# Tuning a nanobody against SNF11

Target, the yeast transcription regulatory protein SNF11: MEIGDSYQSQEGFGQGVPRAEDEQLQYKIQLLLHINSILLARVMQMAGGNGEGSVPEQLQPIASQYLKRVHANLQCISQINQGARSAKPLISDAPQLLVQQPAQDILAKLYLLMTRVFEIW

Starting binder, a 118-residue nanobody: QVQLQESGGGLVQAGGSLRLSCAASAAISSLDFVGWYRQAPGKERAAAAAASSDGRTFAADSVKGRFTISRDNAKNTVYLQMNSLKPEDTAVYYCAALRVSDYIRAYWGQGTQVTVSS

The predicted pose of the binder on its target:
Amino acid sequence: MEIGDSYQSQEGFGQGVPRAEDEQLQYKIQLLLHINSILLARVMQMAGGNGEGSVPEQLQPIASQYLKRVHANLQCISQINQGARSAKPLISDAPQLLVQQPAQDILAKLYLLMTRVFEIW
Amino acid sequence: QVQLQESGGGLVQAGGSLRLSCAASAAISSLDFVGWYRQAPGKERAAAAAASSDGRTFAADSVKGRFTISRDNAKNTVYLQMNSLKPEDTAVYYCAALRVSDYIRAYWGQGTQVTVSS
């Protein structure tokens, strides 16, 4: 497998210098991955932190929605990596949050950022 | 029932590398997500890296570019390759998995200590 999808010219970069569009696509990918890491961590927290646990029944719909969002984001990343440079996440509205101040939650802020980033580009 | 057992932790100097292993008692191809979480002293457990059953991986910003999750389905083992280790990577590292069926279930290993000295 070629790990060096690195962009460089003869001055020490084998794949050429990244274009501005490529930098924007990498930012989109990293943003979706950051969101996914938070979504997944919260599902793990709902299921508890020891041995084996189930997400409580009342939280099952929220956990399921979070995992659907993880899959939607991964699908978008796959489309971008396969050349669909205009791909957008299937689920862009903010998720239901289990916090006292939802508007200040990092996940809500990241979804606002995601919507803006994918709208502009 | 899925049991997860970590190994490969230990003491390493900053800039060094370690590879953690997580042996699963069931086929890891049947788990919807597998991942590594860590808990540093005085902090809450946080995600380090994860992989979906279709092979896509993702990592927390703090370890991006340095940690790589992988799996070997034949050995029912999940790995975490940790490079360019920093003292702030010192933590107990837990293997974890999610199985999605009628209920979303999680499985946690017991943890392995990683200590990075300066």

The site on SNF11 is a helical surface running from Q30 to A47 and from Q60 to S78, plus the loop and strand from G48 to V55. Nanobody residues are numbered sequentially, without an antibody numbering scheme. All structures and binding outcomes here are computed, not measured.

## 1. F58I

Problem: Is any binding benefit predicted from F58I, in CDR2?

Solution: Yes, a predicted benefit, so F58I is kept. The phenylalanine lies against target L33, N36, S37, L40, V70 and L74, and isoleucine retains all but L40 and V70. Less contact doesn't explain a gain, though a smaller hydrophobic group may sit more comfortably between the helices.

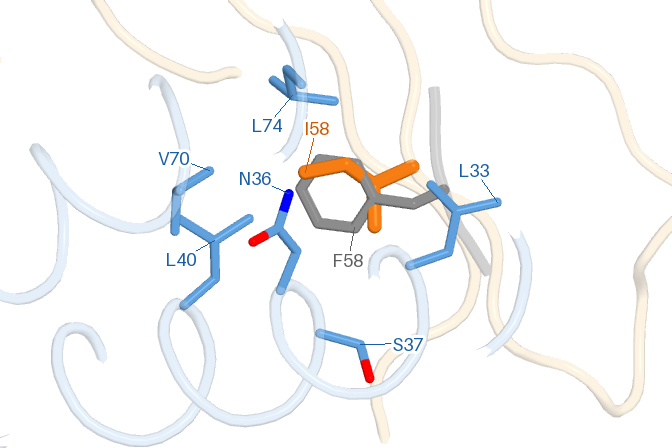
F58I near target L33, S37, L40 and L74, with the old side chain gray, the new one orange and target residues blue. These views use one predicted model apiece and draw its polar contacts as dashes; a bond that most other predictions lack is treated as absent in the text.

## 2. I58V

Problem: A basic question: what does I58V do to predicted affinity?

Solution: It reduces predicted affinity, and I58 stays. Valine touches only target N36, giving up L33, S37 and L74, while binder Y103 loses target Q60. One carbon shorter seems too short to reach the leucines.

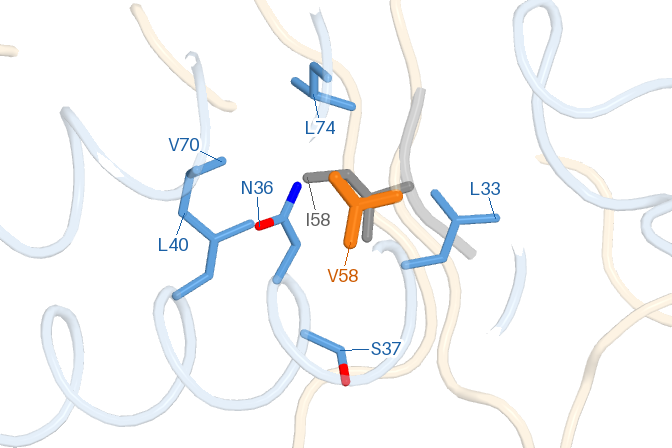
I58V beside target L33, N36, S37 and L74.

## 3. F33V

Problem: True or false: the CDR1 mutant F33V and the best design so far bind about equally in the model.

Solution: False; predicted binding is far worse. Binder F33 rests against target L40, L67, V70 and H71, and the mutant has no reliable docking position. Valine probably cannot fill this largely hydrophobic patch.

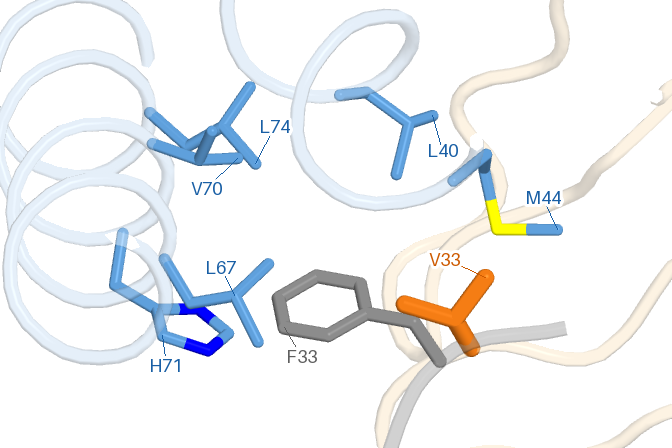
F33V with target L40, L67, V70 and H71.

## 4. R105K

Problem: Does the CDR3 mutant R105K lose predicted affinity?

Solution: No, it gains predicted affinity and joins F58I. In the best design so far, the arginine contacts only target S54. Lysine keeps that contact and restores a salt bridge to target E52 seen in the starting design, which plausibly explains the gain. Binder A47 also picks up target S37.

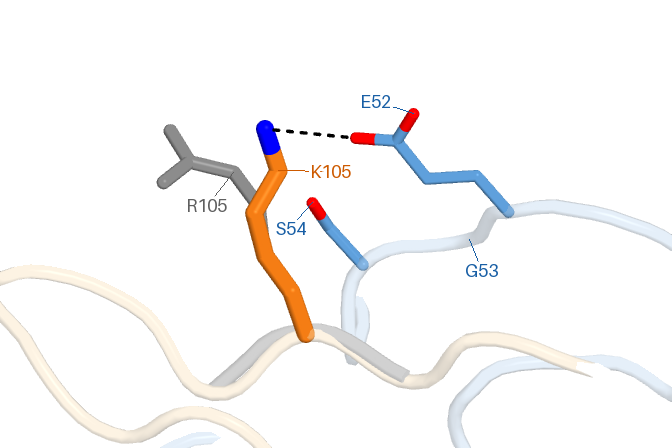
R105K beside target E52, G53 and S54.

## 5. I104A

Problem: Does the model find any benefit in I104A, in CDR3?

Solution: None; it's a large predicted liability. Binder I104 nestles among target V55, A63, S64 and L67, while its backbone hydrogen-bonds to V55 and Q60. Alanine yields no dependable complex, suggesting that those backbone bonds need support from side-chain packing.

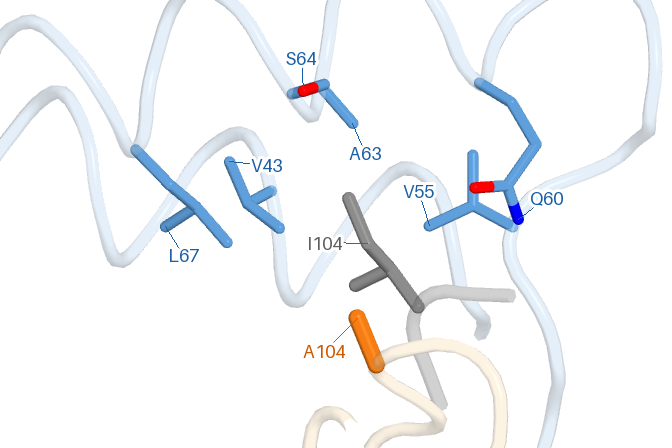
I104A laid onto the earlier design's pose, with target V55, Q60, A63 and L67.

## 6. I104K

Problem: What does I104K do to modelled affinity?

Solution: Modelled affinity drops sharply, and the binder's placement becomes uncertain. Lysine has length to spare, but it likely brings an unpaired charge to where isoleucine meets target V55 and L67.

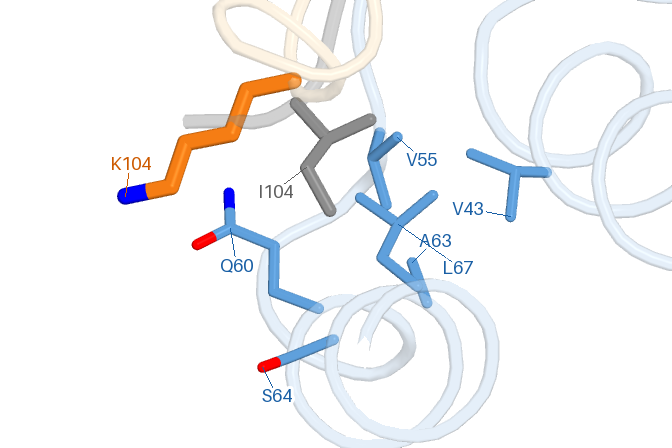
I104K among target V55, Q60, A63 and L67.

## 7. F33L

Problem: True or false: F33L leaves predicted binding about the same.

Solution: False; the mutant is predicted to bind far worse and cannot be placed with confidence. Leucine is hydrophobic, as valine is, so that property alone falls short. Spanning target L40, L67, V70 and H71 appears to take the broad, flat ring.

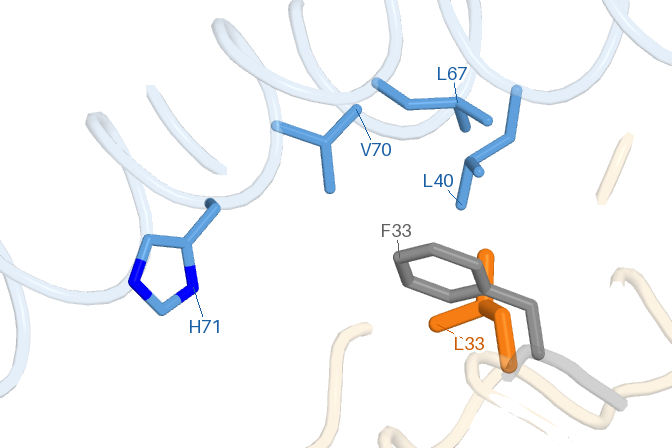
F33L facing target L40, L67, V70 and H71.

## 8. L98D

Problem: Does L98D, in CDR3, cost any predicted affinity?

Solution: Yes, a great deal is predicted to be lost, and no convincing complex emerges. Binder L98 leans on target V43 and M44. Aspartate would probably have to shed water there, with no positive partner to compensate.

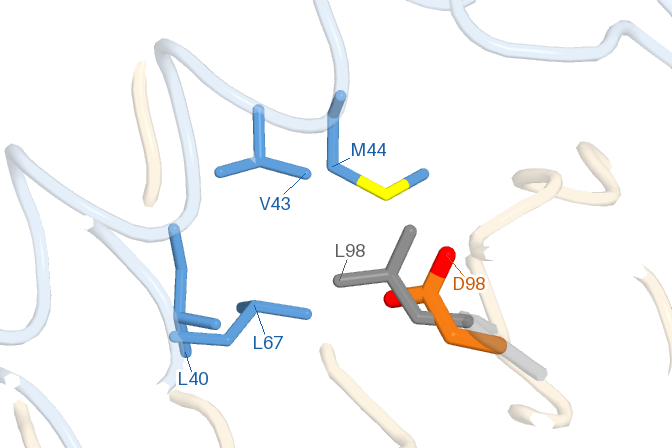
L98D laid onto the earlier design's pose, with target L40, V43, M44 and L67.

## 9. I104S

Problem: Is any binding benefit expected from I104S?

Solution: None; expected binding is much weaker, with no trustworthy binding arrangement. Serine is small and polar, so it presumably leaves the space between target V55, A63 and L67 unfilled.

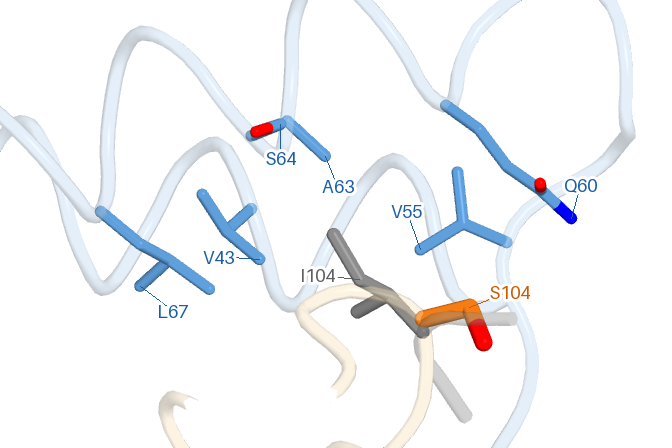
I104S near target V55, A63, S64 and L67.

## 10. A59I

Problem: How does A59I, in CDR2, affect predicted affinity?

Solution: It leaves predicted affinity about the same and is not adopted. Alanine only grazes target L33, H34 and S37, and isoleucine only brushes L33. The extra bulk apparently finds little to grip.

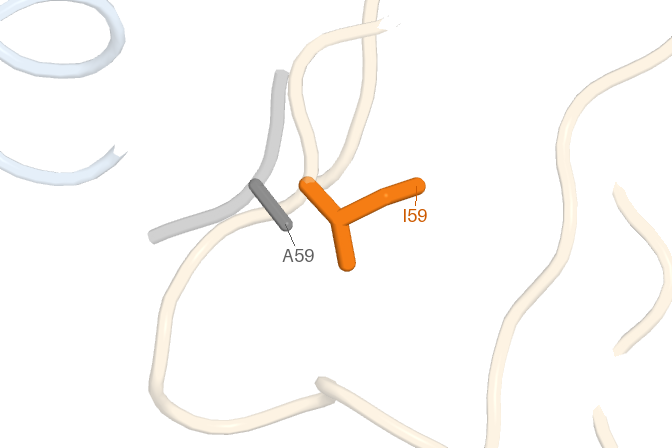
A59I, with no target residue close enough to draw.

## 11. R56I

Problem: True or false: the CDR2 mutant R56I is predicted to bind about as well as the best design so far.

Solution: False; its predicted binding is far worse, and its docking is unresolved. Binder R56 lies along target L74 and hydrogen-bonds to S78. Isoleucine might suit the leucine, but it lacks arginine's reach and polar tip.

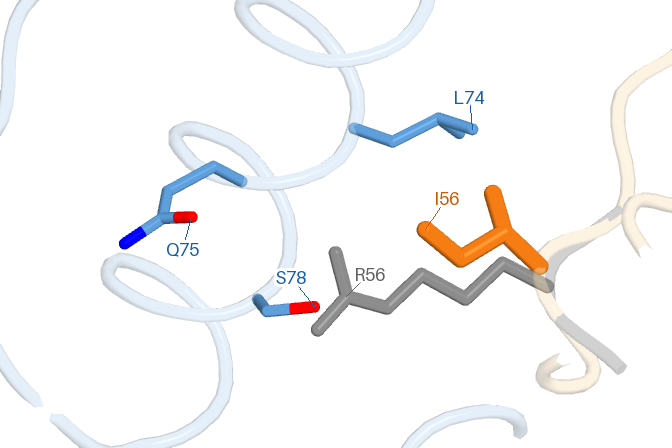
R56I laid onto the earlier design's pose, with target L74, Q75 and S78.

## 12. A97L

Problem: Does the CDR3 mutant A97L lose affinity in the model?

Solution: Yes, modelled affinity falls steeply. Alanine just skims target M44, and leucine makes no consistent target contact. Binder Y37 loses target A41, and binder A47 loses target S37, so the larger side chain may disturb the nanobody's own packing.

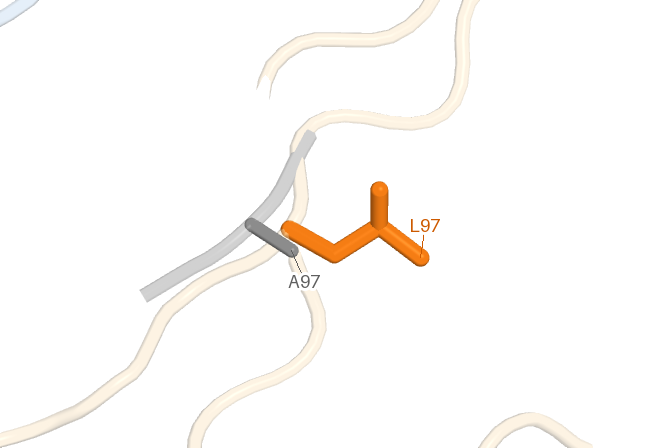
A97L, with no target residue within drawing range.

## 13. I104R

Problem: Any predicted binding benefit from I104R?

Solution: None; it's a major predicted setback, with no credible docked structure. As with lysine, a long, charged side chain seems a poor substitute for isoleucine against target V55, A63 and L67.

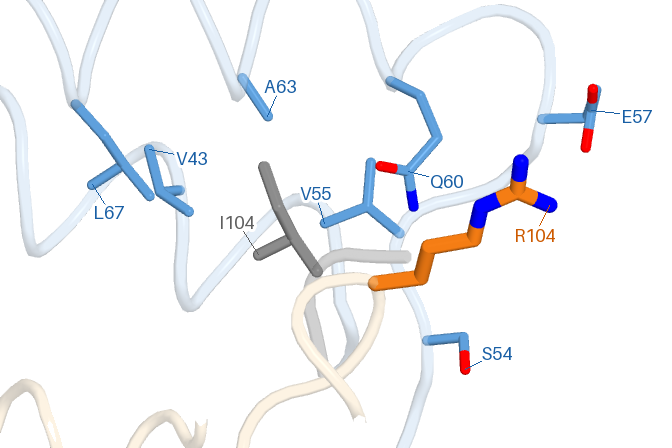
I104R laid onto the earlier design's pose, with target V55, E57, Q60 and L67.

## 14. A96S

Problem: What does A96S, at the base of CDR3, do to computed affinity?

Solution: It lowers computed affinity. Both side chains make only glancing contact with target M44, and the differences lie elsewhere. Binder R45 trades its hydrogen bond to the target's G49 backbone for one to N50, while binder A47 and D61 lose target S37 and H34, respectively. The added hydroxyl may subtly shift how the framework sits.

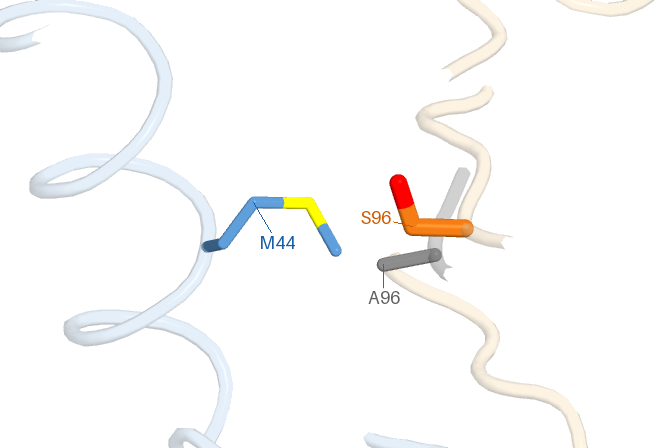
A96S next to target M44.

## 15. A106V

Problem: True or false: A106V, in CDR3, makes little difference to predicted binding.

Solution: False; predicted binding is far worse, and the model cannot settle on a complex. Binder A106 touches target M44 and forms a backbone-to-backbone hydrogen bond with G53. Such a close approach probably leaves no room for valine's branch.

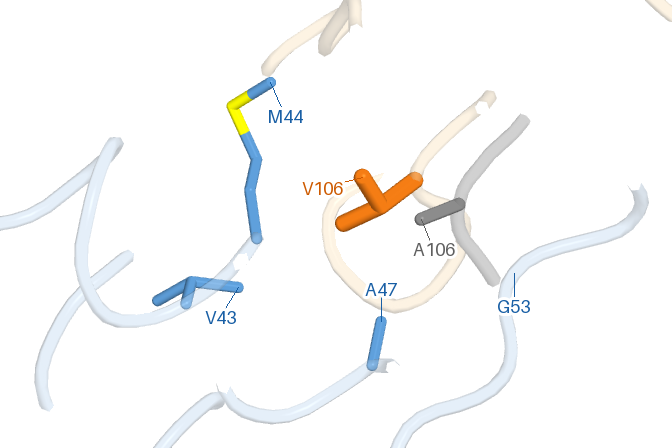
A106V beside target V43, M44, A47 and G53.

## 16. I104V

Problem: Does the I104V mutant give up predicted affinity?

Solution: Yes, the predicted loss is large. Valine preserves both backbone hydrogen bonds and still meets target V55, A63 and L67, but misses S64. Binder L98 gains target L67, while binder Y37 loses target A41 and binder R56 loses its bond to target S78. Isoleucine's extra carbon may help seat the whole interface.

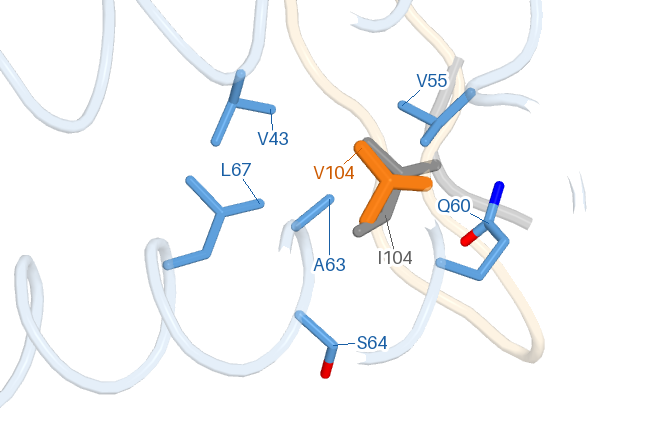
I104V among target V55, A63, S64 and L67.

## 17. D102S

Problem: Does D102S, in CDR3, bring any predicted benefit?

Solution: Yes, predicted binding improves, and D102S is carried forward. Neither side chain touches the target consistently, so the contacts don't explain the result. Removing the charge might help the loop's shape or its electrostatics, but that is a guess.

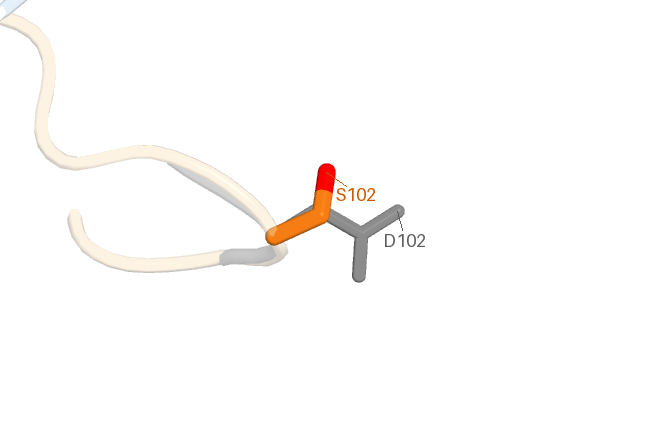
D102S, with no target residue near enough to show.

## 18. L98F

Problem: What happens to predicted affinity with L98F?

Solution: Predicted affinity plunges, and the binding arrangement is left in doubt. Phenylalanine is hydrophobic but may be too bulky for leucine's place against target V43 and M44. Taken with L98D, this suggests that both size and polarity matter.

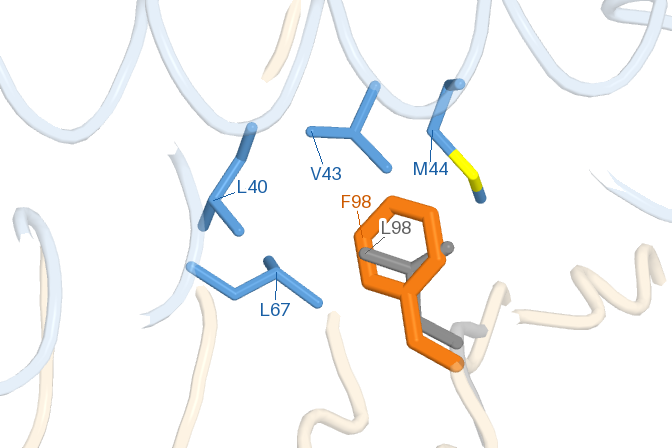
L98F facing target L40, V43, M44 and L67.

## 19. R56Y

Problem: True or false: R56Y and the best design so far have about equal predicted affinity.

Solution: False; the mutant is predicted to bind worse, so R56 stays. Tyrosine reaches both target L74 and S78 but doesn't reproduce the hydrogen bond to S78. Its reach may explain why it fares less badly than isoleucine.

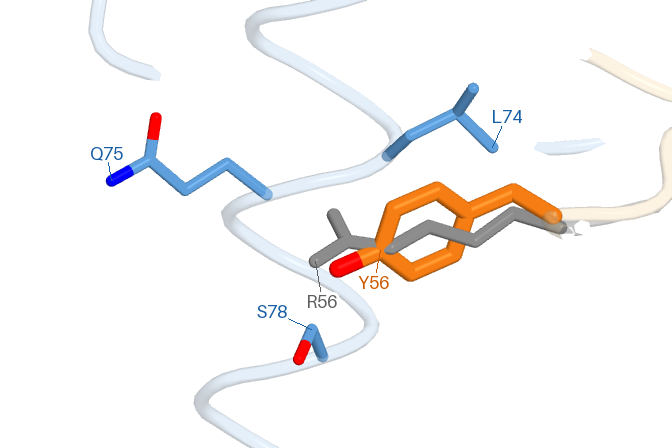
R56Y alongside target L74, Q75 and S78.

## The best design

The best design combines F58I, R105K and D102S. It is predicted to bind far better than the starting nanobody, and its interface is modelled with confidence.

Final sequence: QVQLQESGGGLVQAGGSLRLSCAASAAISSLDFVGWYRQAPGKERAAAAAASSDGRTIAADSVKGRFTISRDNAKNTVYLQMNSLKPEDTAVYYCAALRVSSYIKAYWGQGTQVTVSS

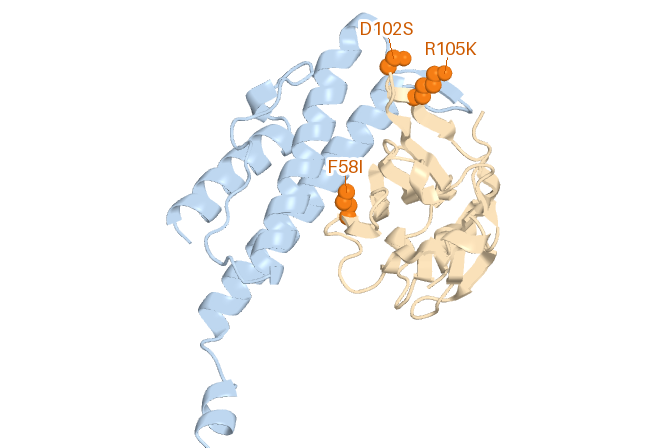
The whole final complex, with the target pale blue, the binder pale orange and the changed side chains as orange spheres.

## What SNF11 wants from a binder

The predictions favor closely fitted hydrophobic side chains on the helices. On the binder, that means phenylalanine at 33 for target L40, L67, V70 and H71; leucine at 98 for target V43 and M44; and isoleucine at 104 for target V55, A63, S64 and L67. Isoleucine also does best at 58, where in the final model it meets target N36, S37, L40 and L74.

For polar contacts, they favor binder R56 for target S78 and binder K105 for target E52. Binder I104, A106 and W108 hydrogen-bond backbone to backbone with target V55, G53 and G51, respectively, although W108 is never varied. Serine beats aspartate at binder 102 for unclear reasons, and binder 59 tolerates isoleucine without gain.

The predictions argue against shrinking binder positions 33 or 104, trimming 58 to valine, putting charge at 98 or 104, and adding bulk at 96, 97, 98 or 106. At this site, even one carbon can decide how well a side chain fits.